Student: Which surface of the target does the binder cover?

Tutor: The target is a GNAT family N-acetyltransferase, and the binder lies across a patch where helices, strands and loops meet. That patch mixes aromatic and aliphatic side chains with polar groups and exposed backbone. The binder is a 63-residue minibinder that makes contact through its second and third helices. Every structure and outcome we discuss is computed, and none is measured.

Student: Here is the target sequence: MRLFRAQPRIALAGAEEAAAIAGLYSRAWDRHRGRLDERLIADQTPAAEEVSAWLNGGFEVFTASLEGALAGVVRCSFPTGTCMVDRMAVDPDRHNAGVGRAMAEHAIARARRAGVTKVWVQATPKLEDVVQLYRSLGFRESGHLRAHYWGEDVTLMELPL

And here is the starting binder, our first working design: SEELEEAFAHPEIREFYYQWLRNYLRRQGKSISELSDEEIREYFRLFVRLNRQYIYYVLYVSQ

Modelled complex:
């Protein structure tokens, strides 16, 4: 029994991590088969080559590690004076370890340093844990798109900075 | 490709694209001034592929 919980370590992803990150997306999204459209799952489980394209520039991709092992990933971009956060995935074997929260907090801190006006995300409401995480961090729903993404609704959530 | 041309013509998408492209090229030791118009269009196709949900949102929802 630990007296203190190990904290996730957040780092900017290196190009050599593309295959491991793609594997994480596959593992994280596998549990949603049968709940979400297979085409949605395919969009959210990029091959290593697509992850490599993110890592080669244009995006800030952060990994979360627990005790030296990859446990999470998230992608950030900065369109027109805002910070968009997407592509969050947490290793299902590491749930309840604060990985998603640590990554989201890191992205918010990064956005504050950039001086942007808000952080925003898109989430399918069936991903209840993701929606609750962002709500707990102060995000508020700013829009709702019905049947927008392979039949799924999309919630737009924002955190003004 | 009609959607690609509409996206490239959109001021907000183009602004984000050029910001993205400058950062993408800088990591490779390049600048936009080194690119032909054809190369700018090839990189735009990559940008769209990597940002499909954002592009769709701007083109069809936020208008």
């Amino acid at each position: 029994m630990r007296l203190f919980r190990a904290q996730p370590r957040i780092a900017l992803a290196g190009a050599e991590e593309a295959a491991a990150i793609a594997g994480l997306y596959s593992r994280a999204w596998d549990r949603h088969r049968g709940r979400l459209d297979e085409r949605l799952i395919a969009d959210q489980t990029p091959a290593a080559e697509e992850v490599s394209a993110w890592l080669n520039g244009g995006f800030e991709v952060f990994t979360a590690s627990l005790e030296g092992a990859l446990a999470g990933v998230v992608r950030c971009s900065f369109p027109t004076g805002t910070c968009m956060v997407d592509r969050m995935a947490v290793d299902p074997d590491r749930h309840n370890a604060g990985v998603g929260r640590a990554m989201a907090e890191h992205a918010i801190a990064r956005a504050r340093r950039a001086g942007v006006t808000k952080v925003w995300v898109q989430a399918t409401p069936k991903l209840e844990d993701v929606v609750q995480l962002y709500r707990s961090l102060g995000f508020r729903e700013s829009g709702h798109l019905r049947a927008h993404y392979w039949g799924e609704d999309v919630t737009l959530m924002e955190l003004p900075l | 490709s009609e959607e690609l041309e509409e996206a490239f013509a959109h001021p907000e998408i183009r602004e984000f694209y050029y910001q993205w492209l400058r950062n993408y090229l800088r990591r490779q030791g390049k600048s936009i001034s080194e690119l032909s118009d054809e190369e700018i269009r090839e990189y735009f196709r990559l940008f769209v592929r990597l940002n499909r949900q954002y592009i769709y949102y701007v083109l069809y929802v936020s208008q």

Round one tries F16V + R27L. How does it fare?

Tutor: It underperforms in silico. In the starting design, binder F16 rests against target S77, F78 and P79, while binder R27 hydrogen-bonds to the backbone of target L55. Valine has less reach than phenylalanine, and leucine's side chain cannot make that bond. Either could matter, but the variant has no reliable placement on the target, so its contacts are unknown.

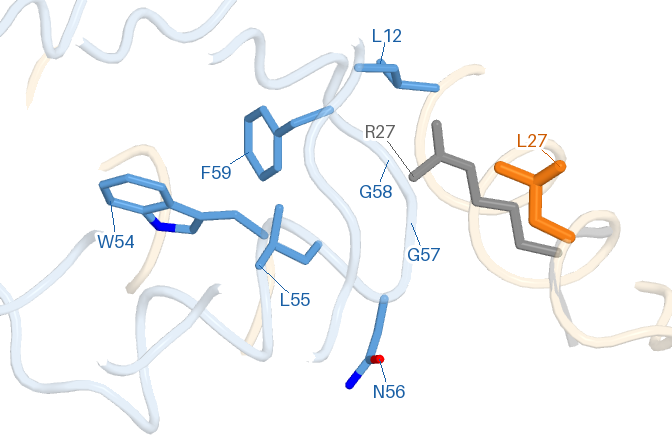
R27L near target L55, N56 and G57, with the variant laid onto the earlier design's pose; the old side chain is gray, the new one orange and the target's residues blue. Only one of the repeated predictions is pictured each time, with dashes for its possible hydrogen bonds; some don't hold up in repeat predictions, and the text doesn't count them.

Student: What about L46F + Q53W in helix 3?

Tutor: The predicted effect is negative. Binder L46 only grazes target A53, and binder Q53 lies against target Y149. Both substitutions add bulky rings, which help only where there is room for them. Crowding is a possible cause, though the model cannot settle on a bound arrangement that would show it.

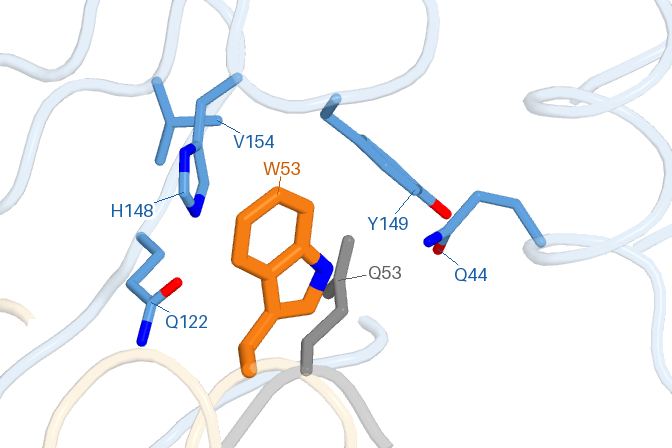
Q53W with target Q122, H148 and Y149.

Student: Round three pairs E15L + Y54D.

Tutor: That pair underperforms in silico. Binder E15 touches target T80, and binder Y54 nestles against target P79, M84 and W120, a largely nonpolar cluster. Aspartate would replace a broad ring with a short, charged group that is costly to take out of water. That is my suspicion, but the pose is uncertain and E15L may contribute.

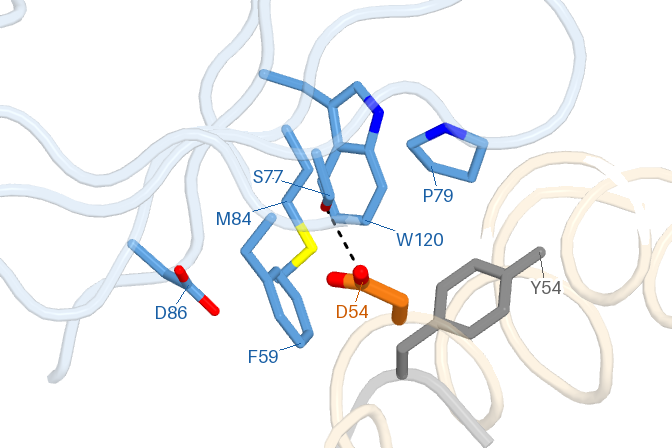
Y54D beside target P79, M84 and W120.

Student: And L50V + N51F?

Tutor: Here the predicted effect is negative, with no dependable complex. Binder L50 sits among target E50, A53, W54 and F59, and its backbone hydrogen-bonds to target R75. Binder N51 also leans on target F59. Valine is shorter and less suited to a helix than leucine, while phenylalanine needs much more space than asparagine, so both could disturb this close fit.

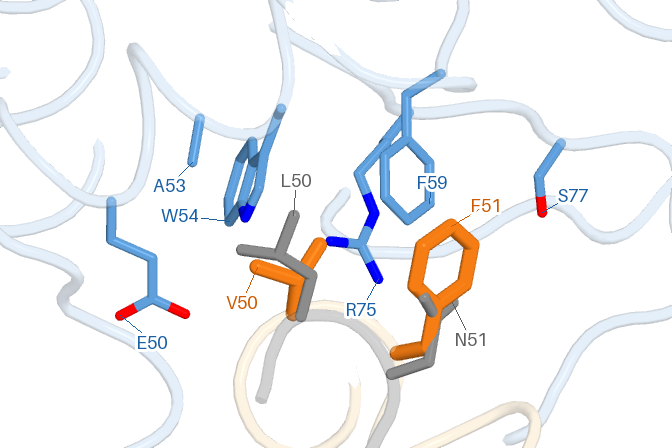
L50V + N51F among target E50, A53, W54, F59 and R75.

Student: Round five moves to helix 2 with Q19I + Y24L.

Tutor: In silico, it underperforms the working design. Binder Q19 brushes target F78 and T80, and binder Y24 covers target N56 and G57. Glycine leaves the backbone exposed, and a flat ring can plausibly cover it better than leucine does. Isoleucine also removes the polar amide at binder position 19. The variant's position is too uncertain to tell which matters.

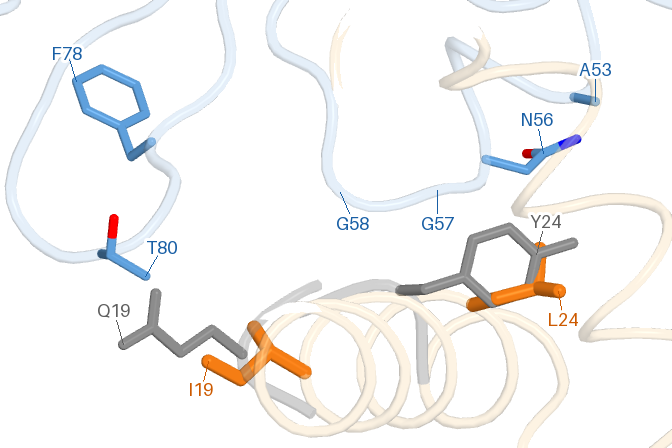
Y24L + Q19I near target N56, G57, F78 and T80.

Student: What happens with E12R + Y54W?

Tutor: The predicted effect is negative. Binder E12 has only a glancing contact with target T80, whereas binder Y54 occupies the cluster of target P79, M84 and W120. Tryptophan stays aromatic but may be too wide there. With no trustworthy pose, I cannot separate that from the charge reversal at binder position 12.

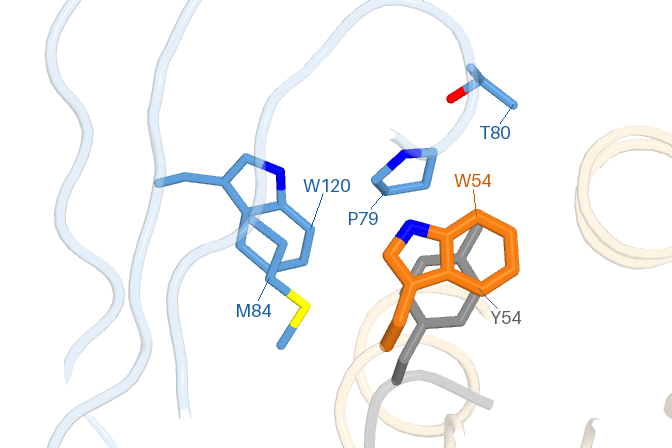
Y54W with target P79, T80, M84 and W120.

Student: Round seven is F16W + Y57E.

Tutor: This variant underperforms in silico and finds no convincing placement. Tryptophan enlarges the binder ring that meets target S77, F78 and P79. Glutamate puts a charge where binder Y57 touches the nonpolar target L156. A poorer fit at the first site or lost hydrophobic contact at the second could account for it.

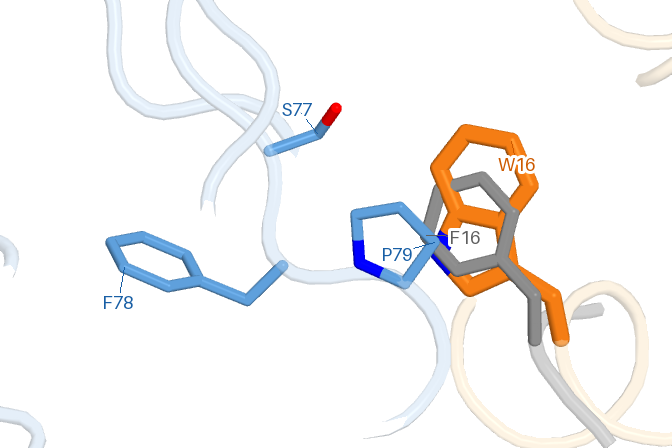
F16W against target S77, F78 and P79.

Student: How does E15I + F16L compare?

Tutor: Its predicted effect is negative too. These binder neighbours face the target stretch from S77 to T80. Leucine keeps position 16 hydrophobic but gives up the flat ring, and isoleucine puts a branched, nonpolar group where E15 meets target T80. The binding mode is unresolved, but every variant lacking binder F16 so far has struggled, which hints that its shape matters.

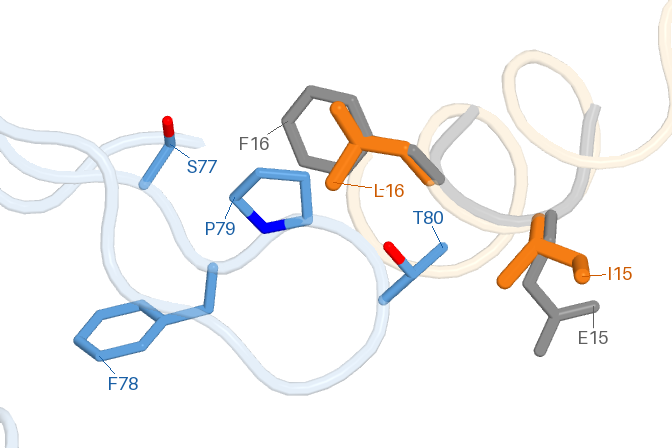
F16L + E15I by target S77, F78, P79 and T80, with the variant laid onto the earlier design's pose.

Student: Round nine tries R27V + Y54K.

Tutor: It underperforms in silico, again without a reliable pose. Valine cannot reproduce the hydrogen bond from binder R27 to the backbone of target L55. Lysine offers a flexible, charged chain where binder Y54 presents a ring to target P79, M84 and W120, probably a poor match for that nonpolar surface.

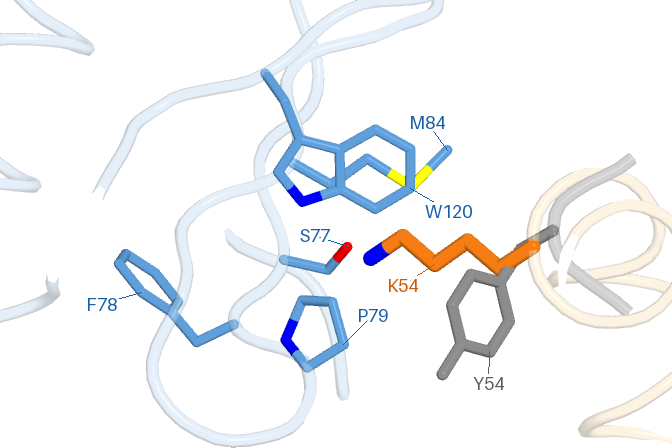
Y54K near target P79, M84 and W120, with the variant laid onto the earlier design's pose.

Student: And I55V + Y56R?

Tutor: The predicted effect is strongly positive, and this becomes the working design. Binder Y56 hardly reaches target H148, but arginine hydrogen-bonds to that residue's backbone. Binder position 55 has no consistent target contact as isoleucine or valine. Elsewhere, binder Q53 and Y57 pick up target Q122, and binder Y60 takes over from V61 against target L145. Binder R27 loses its bond to target L55.

I infer that the longer, flexible side chain helps helix 3 settle against the target. Valine could help indirectly, though, so the credit belongs to the pair.

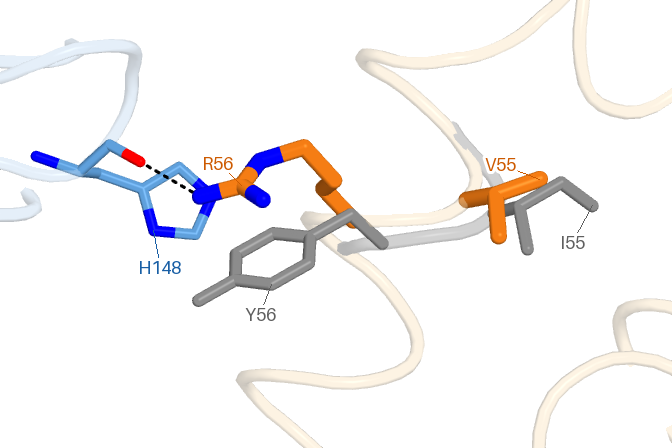
Y56R + I55V with target H148.

Student: With those carried forward, what does R52Y + Y57N do?

Tutor: It underperforms the new working design in silico. Binder R52, now only just touching target D43, gives way to a tyrosine lying against target Y149 and W150. Binder Y57 spans target W120, Q122, L145 and L156. Asparagine there keeps target L145 and hydrogen-bonds to target Q122 and H148, but loses W120 and L156. Binder L50 also gains contact with target W54, and the backbone of binder R56 bonds to target H148.

So new hydrogen bonds do not guarantee a better design. They may fail to repay the loss of the ring's broad nonpolar contact, although R52Y could share the blame.

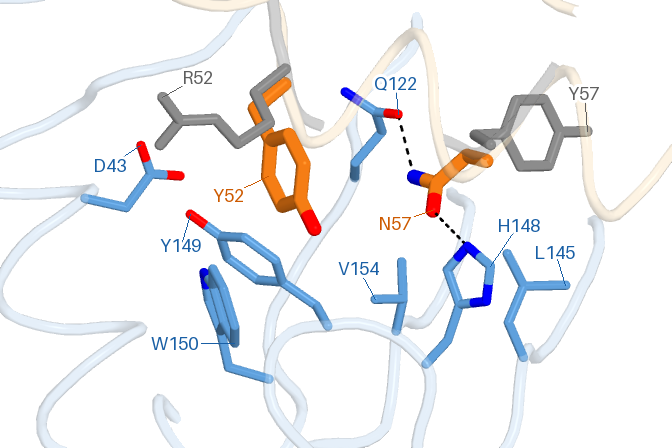
Y57N + R52Y with target D43, Q122, L145, H148, Y149 and W150.

Student: Round twelve is Y24E + R27L.

Tutor: The predicted effect is strongly negative. In the working design, binder Y24 covers target N56 and G57, and binder R27 also touches G57. Glutamate removes the ring and may put a negative charge near backbone oxygens, while leucine shortens the neighbouring side chain. This edge of the interface may come loose, but the model gives no firm pose to check.

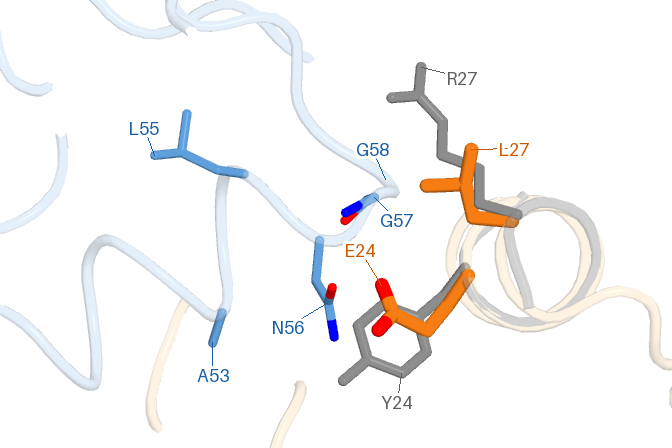
Y24E + R27L near target L55, N56 and G57, with the variant laid onto the earlier design's pose.

Student: What about N51D + Y54G?

Tutor: That underperforms by a wide margin in silico. Aspartate brings a charge to where binder N51 meets target F59. Glycine removes the entire side chain facing target P79, M84 and W120, and tends to destabilize helices. Both are plausible liabilities, and the complex is too uncertain to rank them.

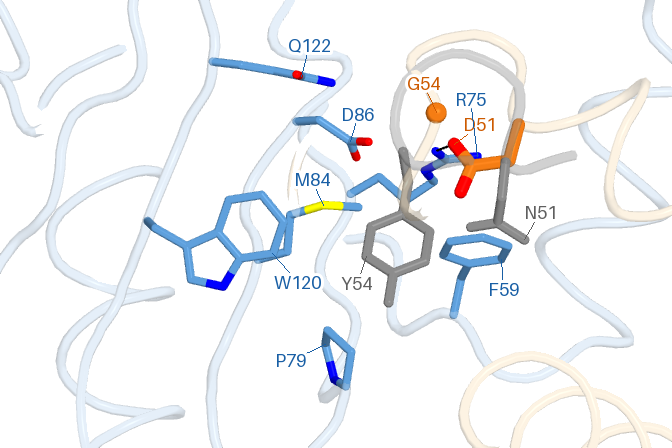
N51D + Y54G with target F59, P79, M84 and W120.

Student: Round fourteen combines F16I + R27H.

Tutor: A large negative effect is predicted, with no credible docked arrangement. Isoleucine is another hydrophobic replacement that may not reproduce the fit of binder F16 against target S77, F78 and P79. Histidine is shorter and stiffer than binder R27 and might not reach target G57.

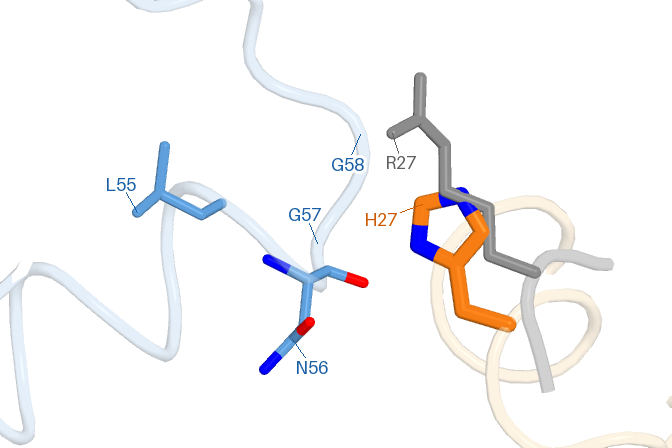
R27H beside target L55, N56, G57 and G58.

Student: And R52N + Y54M?

Tutor: It heavily underperforms in silico, and its placement is unclear. Asparagine removes the positive charge of binder R52 near target D43. Methionine is nonpolar but lacks the flat face that binder Y54 offers target P79, M84 and W120. Small, large, charged and nonpolar replacements for that tyrosine have all fared poorly. This suggests a specific fit, although each comes with a second substitution.

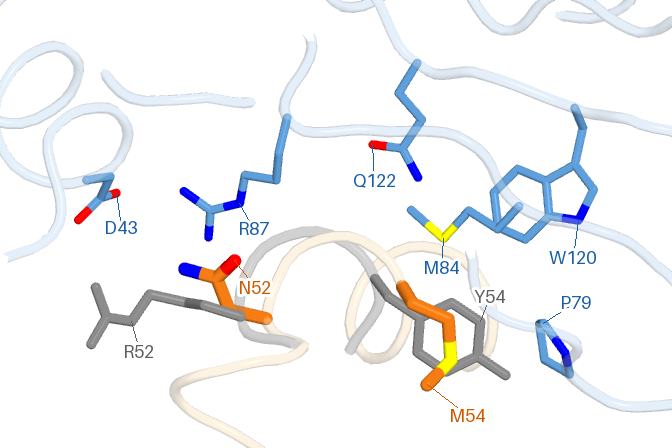
Y54M + R52N with target D43, P79, M84 and W120.

Student: Round sixteen tries E15R + R27K.

Tutor: The predicted effect is about neutral, so the working design stays. At binder position 15, arginine only skims target T80, which glutamate rests against. At position 27, lysine trades the contact with target G57 for one with N56 and a hydrogen bond to the backbone of target L55. Meanwhile, binder Q53 and Y57 lose touch with target Q122. Gains and losses may cancel, and lysine seems a workable stand-in for arginine here, being similarly long and positive.

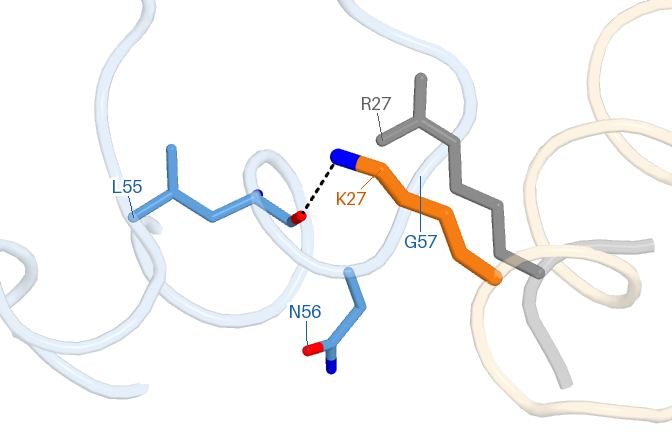
R27K with target L55, N56 and G57.

Student: What does Q19K + R27K do?

Tutor: This pairing underperforms in silico. In the working design, binder Q19 hydrogen-bonds to the backbone of target F78, and lysine keeps that bond. Binder K27 touches target N56 in place of G57, this time without bonding to L55. Farther away, binder L50 gains contact with target W54, but binder R56 loses its bond to target H148. That loss may matter, yet the local contacts do not clearly explain the result. Since R27K is tolerated with a different partner, Q19K is a suspect, though an unconfirmed one.

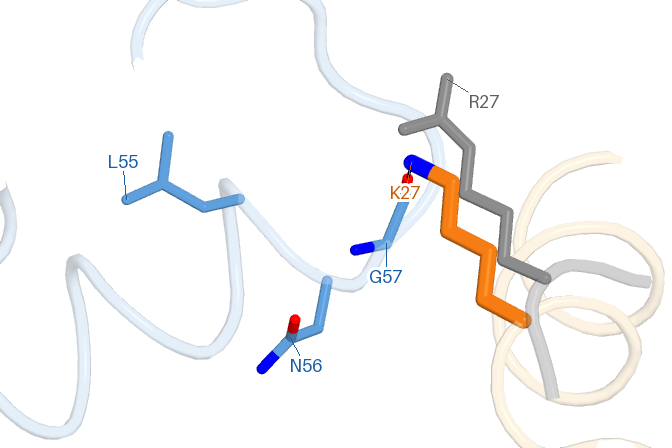
R27K near target L55, N56 and G57.

Student: Round eighteen is Q19W + W20K.

Tutor: The predicted effect is sharply negative. Binder W20 lies over target G58 and F59, and lysine would swap that large aromatic face for a thin, charged chain. A bulky tryptophan at binder position 19 may also be unable to keep glutamine's bond to target F78. Moving the ring along by a residue points it in a different direction from the helix, so it is unlikely to compensate. These remain inferences, as no stable pose emerges.

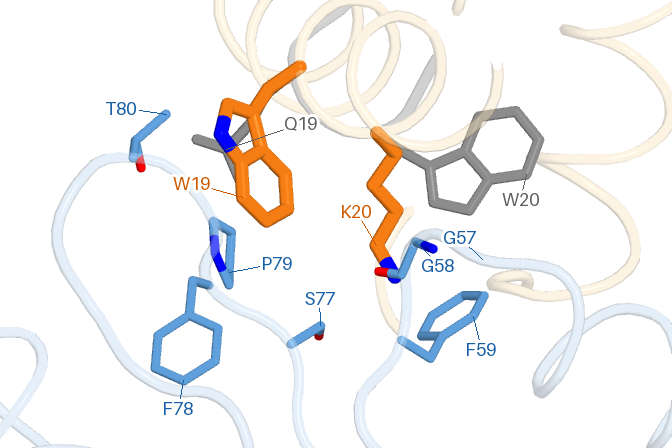
W20K + Q19W near target G58, F59 and F78, with the variant laid onto the earlier design's pose.

Student: And S33E + R56M?

Tutor: It outperforms the working design in silico and replaces it. Binder position 33 lies in a loop and makes no lasting target contact before or after. Methionine at position 56 gives up arginine's hydrogen bond to the backbone of target H148, but lies against both H148 and Y149. Binder L50 also gains contact with target W54.

That hydrogen bond therefore looks dispensable. Arginine and methionine are both long and flexible, which may suit this target loop better than the original tyrosine does. An indirect benefit from S33E remains possible.

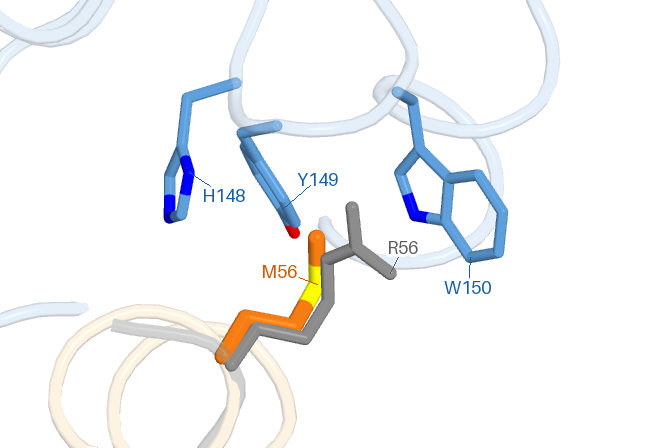
R56M with target H148, Y149 and W150.

Student: Which design comes out best overall?

Tutor: That one, which carries S33E + I55V + Y56M relative to the start. It far outperforms the starting design in silico, and its interface is predicted with confidence.

Its sequence is: SEELEEAFAHPEIREFYYQWLRNYLRRQGKSIEELSDEEIREYFRLFVRLNRQYVMYVLYVSQ

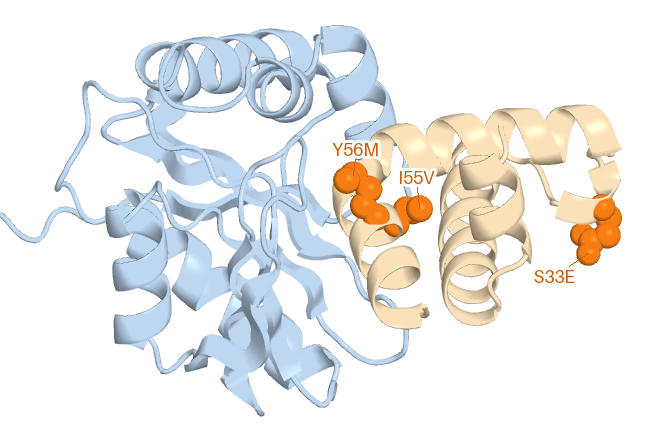
The whole final complex, with the target pale blue, the binder pale orange and the side chains that differ from the start as orange spheres.

Student: So what does this target want from a binder?

Tutor: On binder helix 2, the predictions favor aromatic side chains: F16 against target S77, F78 and P79, W20 over target G58 and F59, and Y24 over target N56 and G57. Binder Q19 supplies a hydrogen bond to the backbone of target F78, and a long, positive side chain suits position 27.

On helix 3, they favor keeping binder L50 and the compact N51 by target F59, and binder Y54 against target P79, M84 and W120. Binder R52 forms a salt bridge with target D43 in the final model, and binder Q53 meets target Q122 and Y149. Binder position 56 does best with methionine beside target H148 and Y149, while the rings of binder Y57 and Y60 extend the contact over target L145 and nearby residues.

The predictions argue against shrinking or charging the aromatic anchors, enlarging binder F16 or Y54 to tryptophan, and trading broad contact for hydrogen bonds alone. Because every round changes a pair of residues, these preferences are firmer as a pattern than at any single position.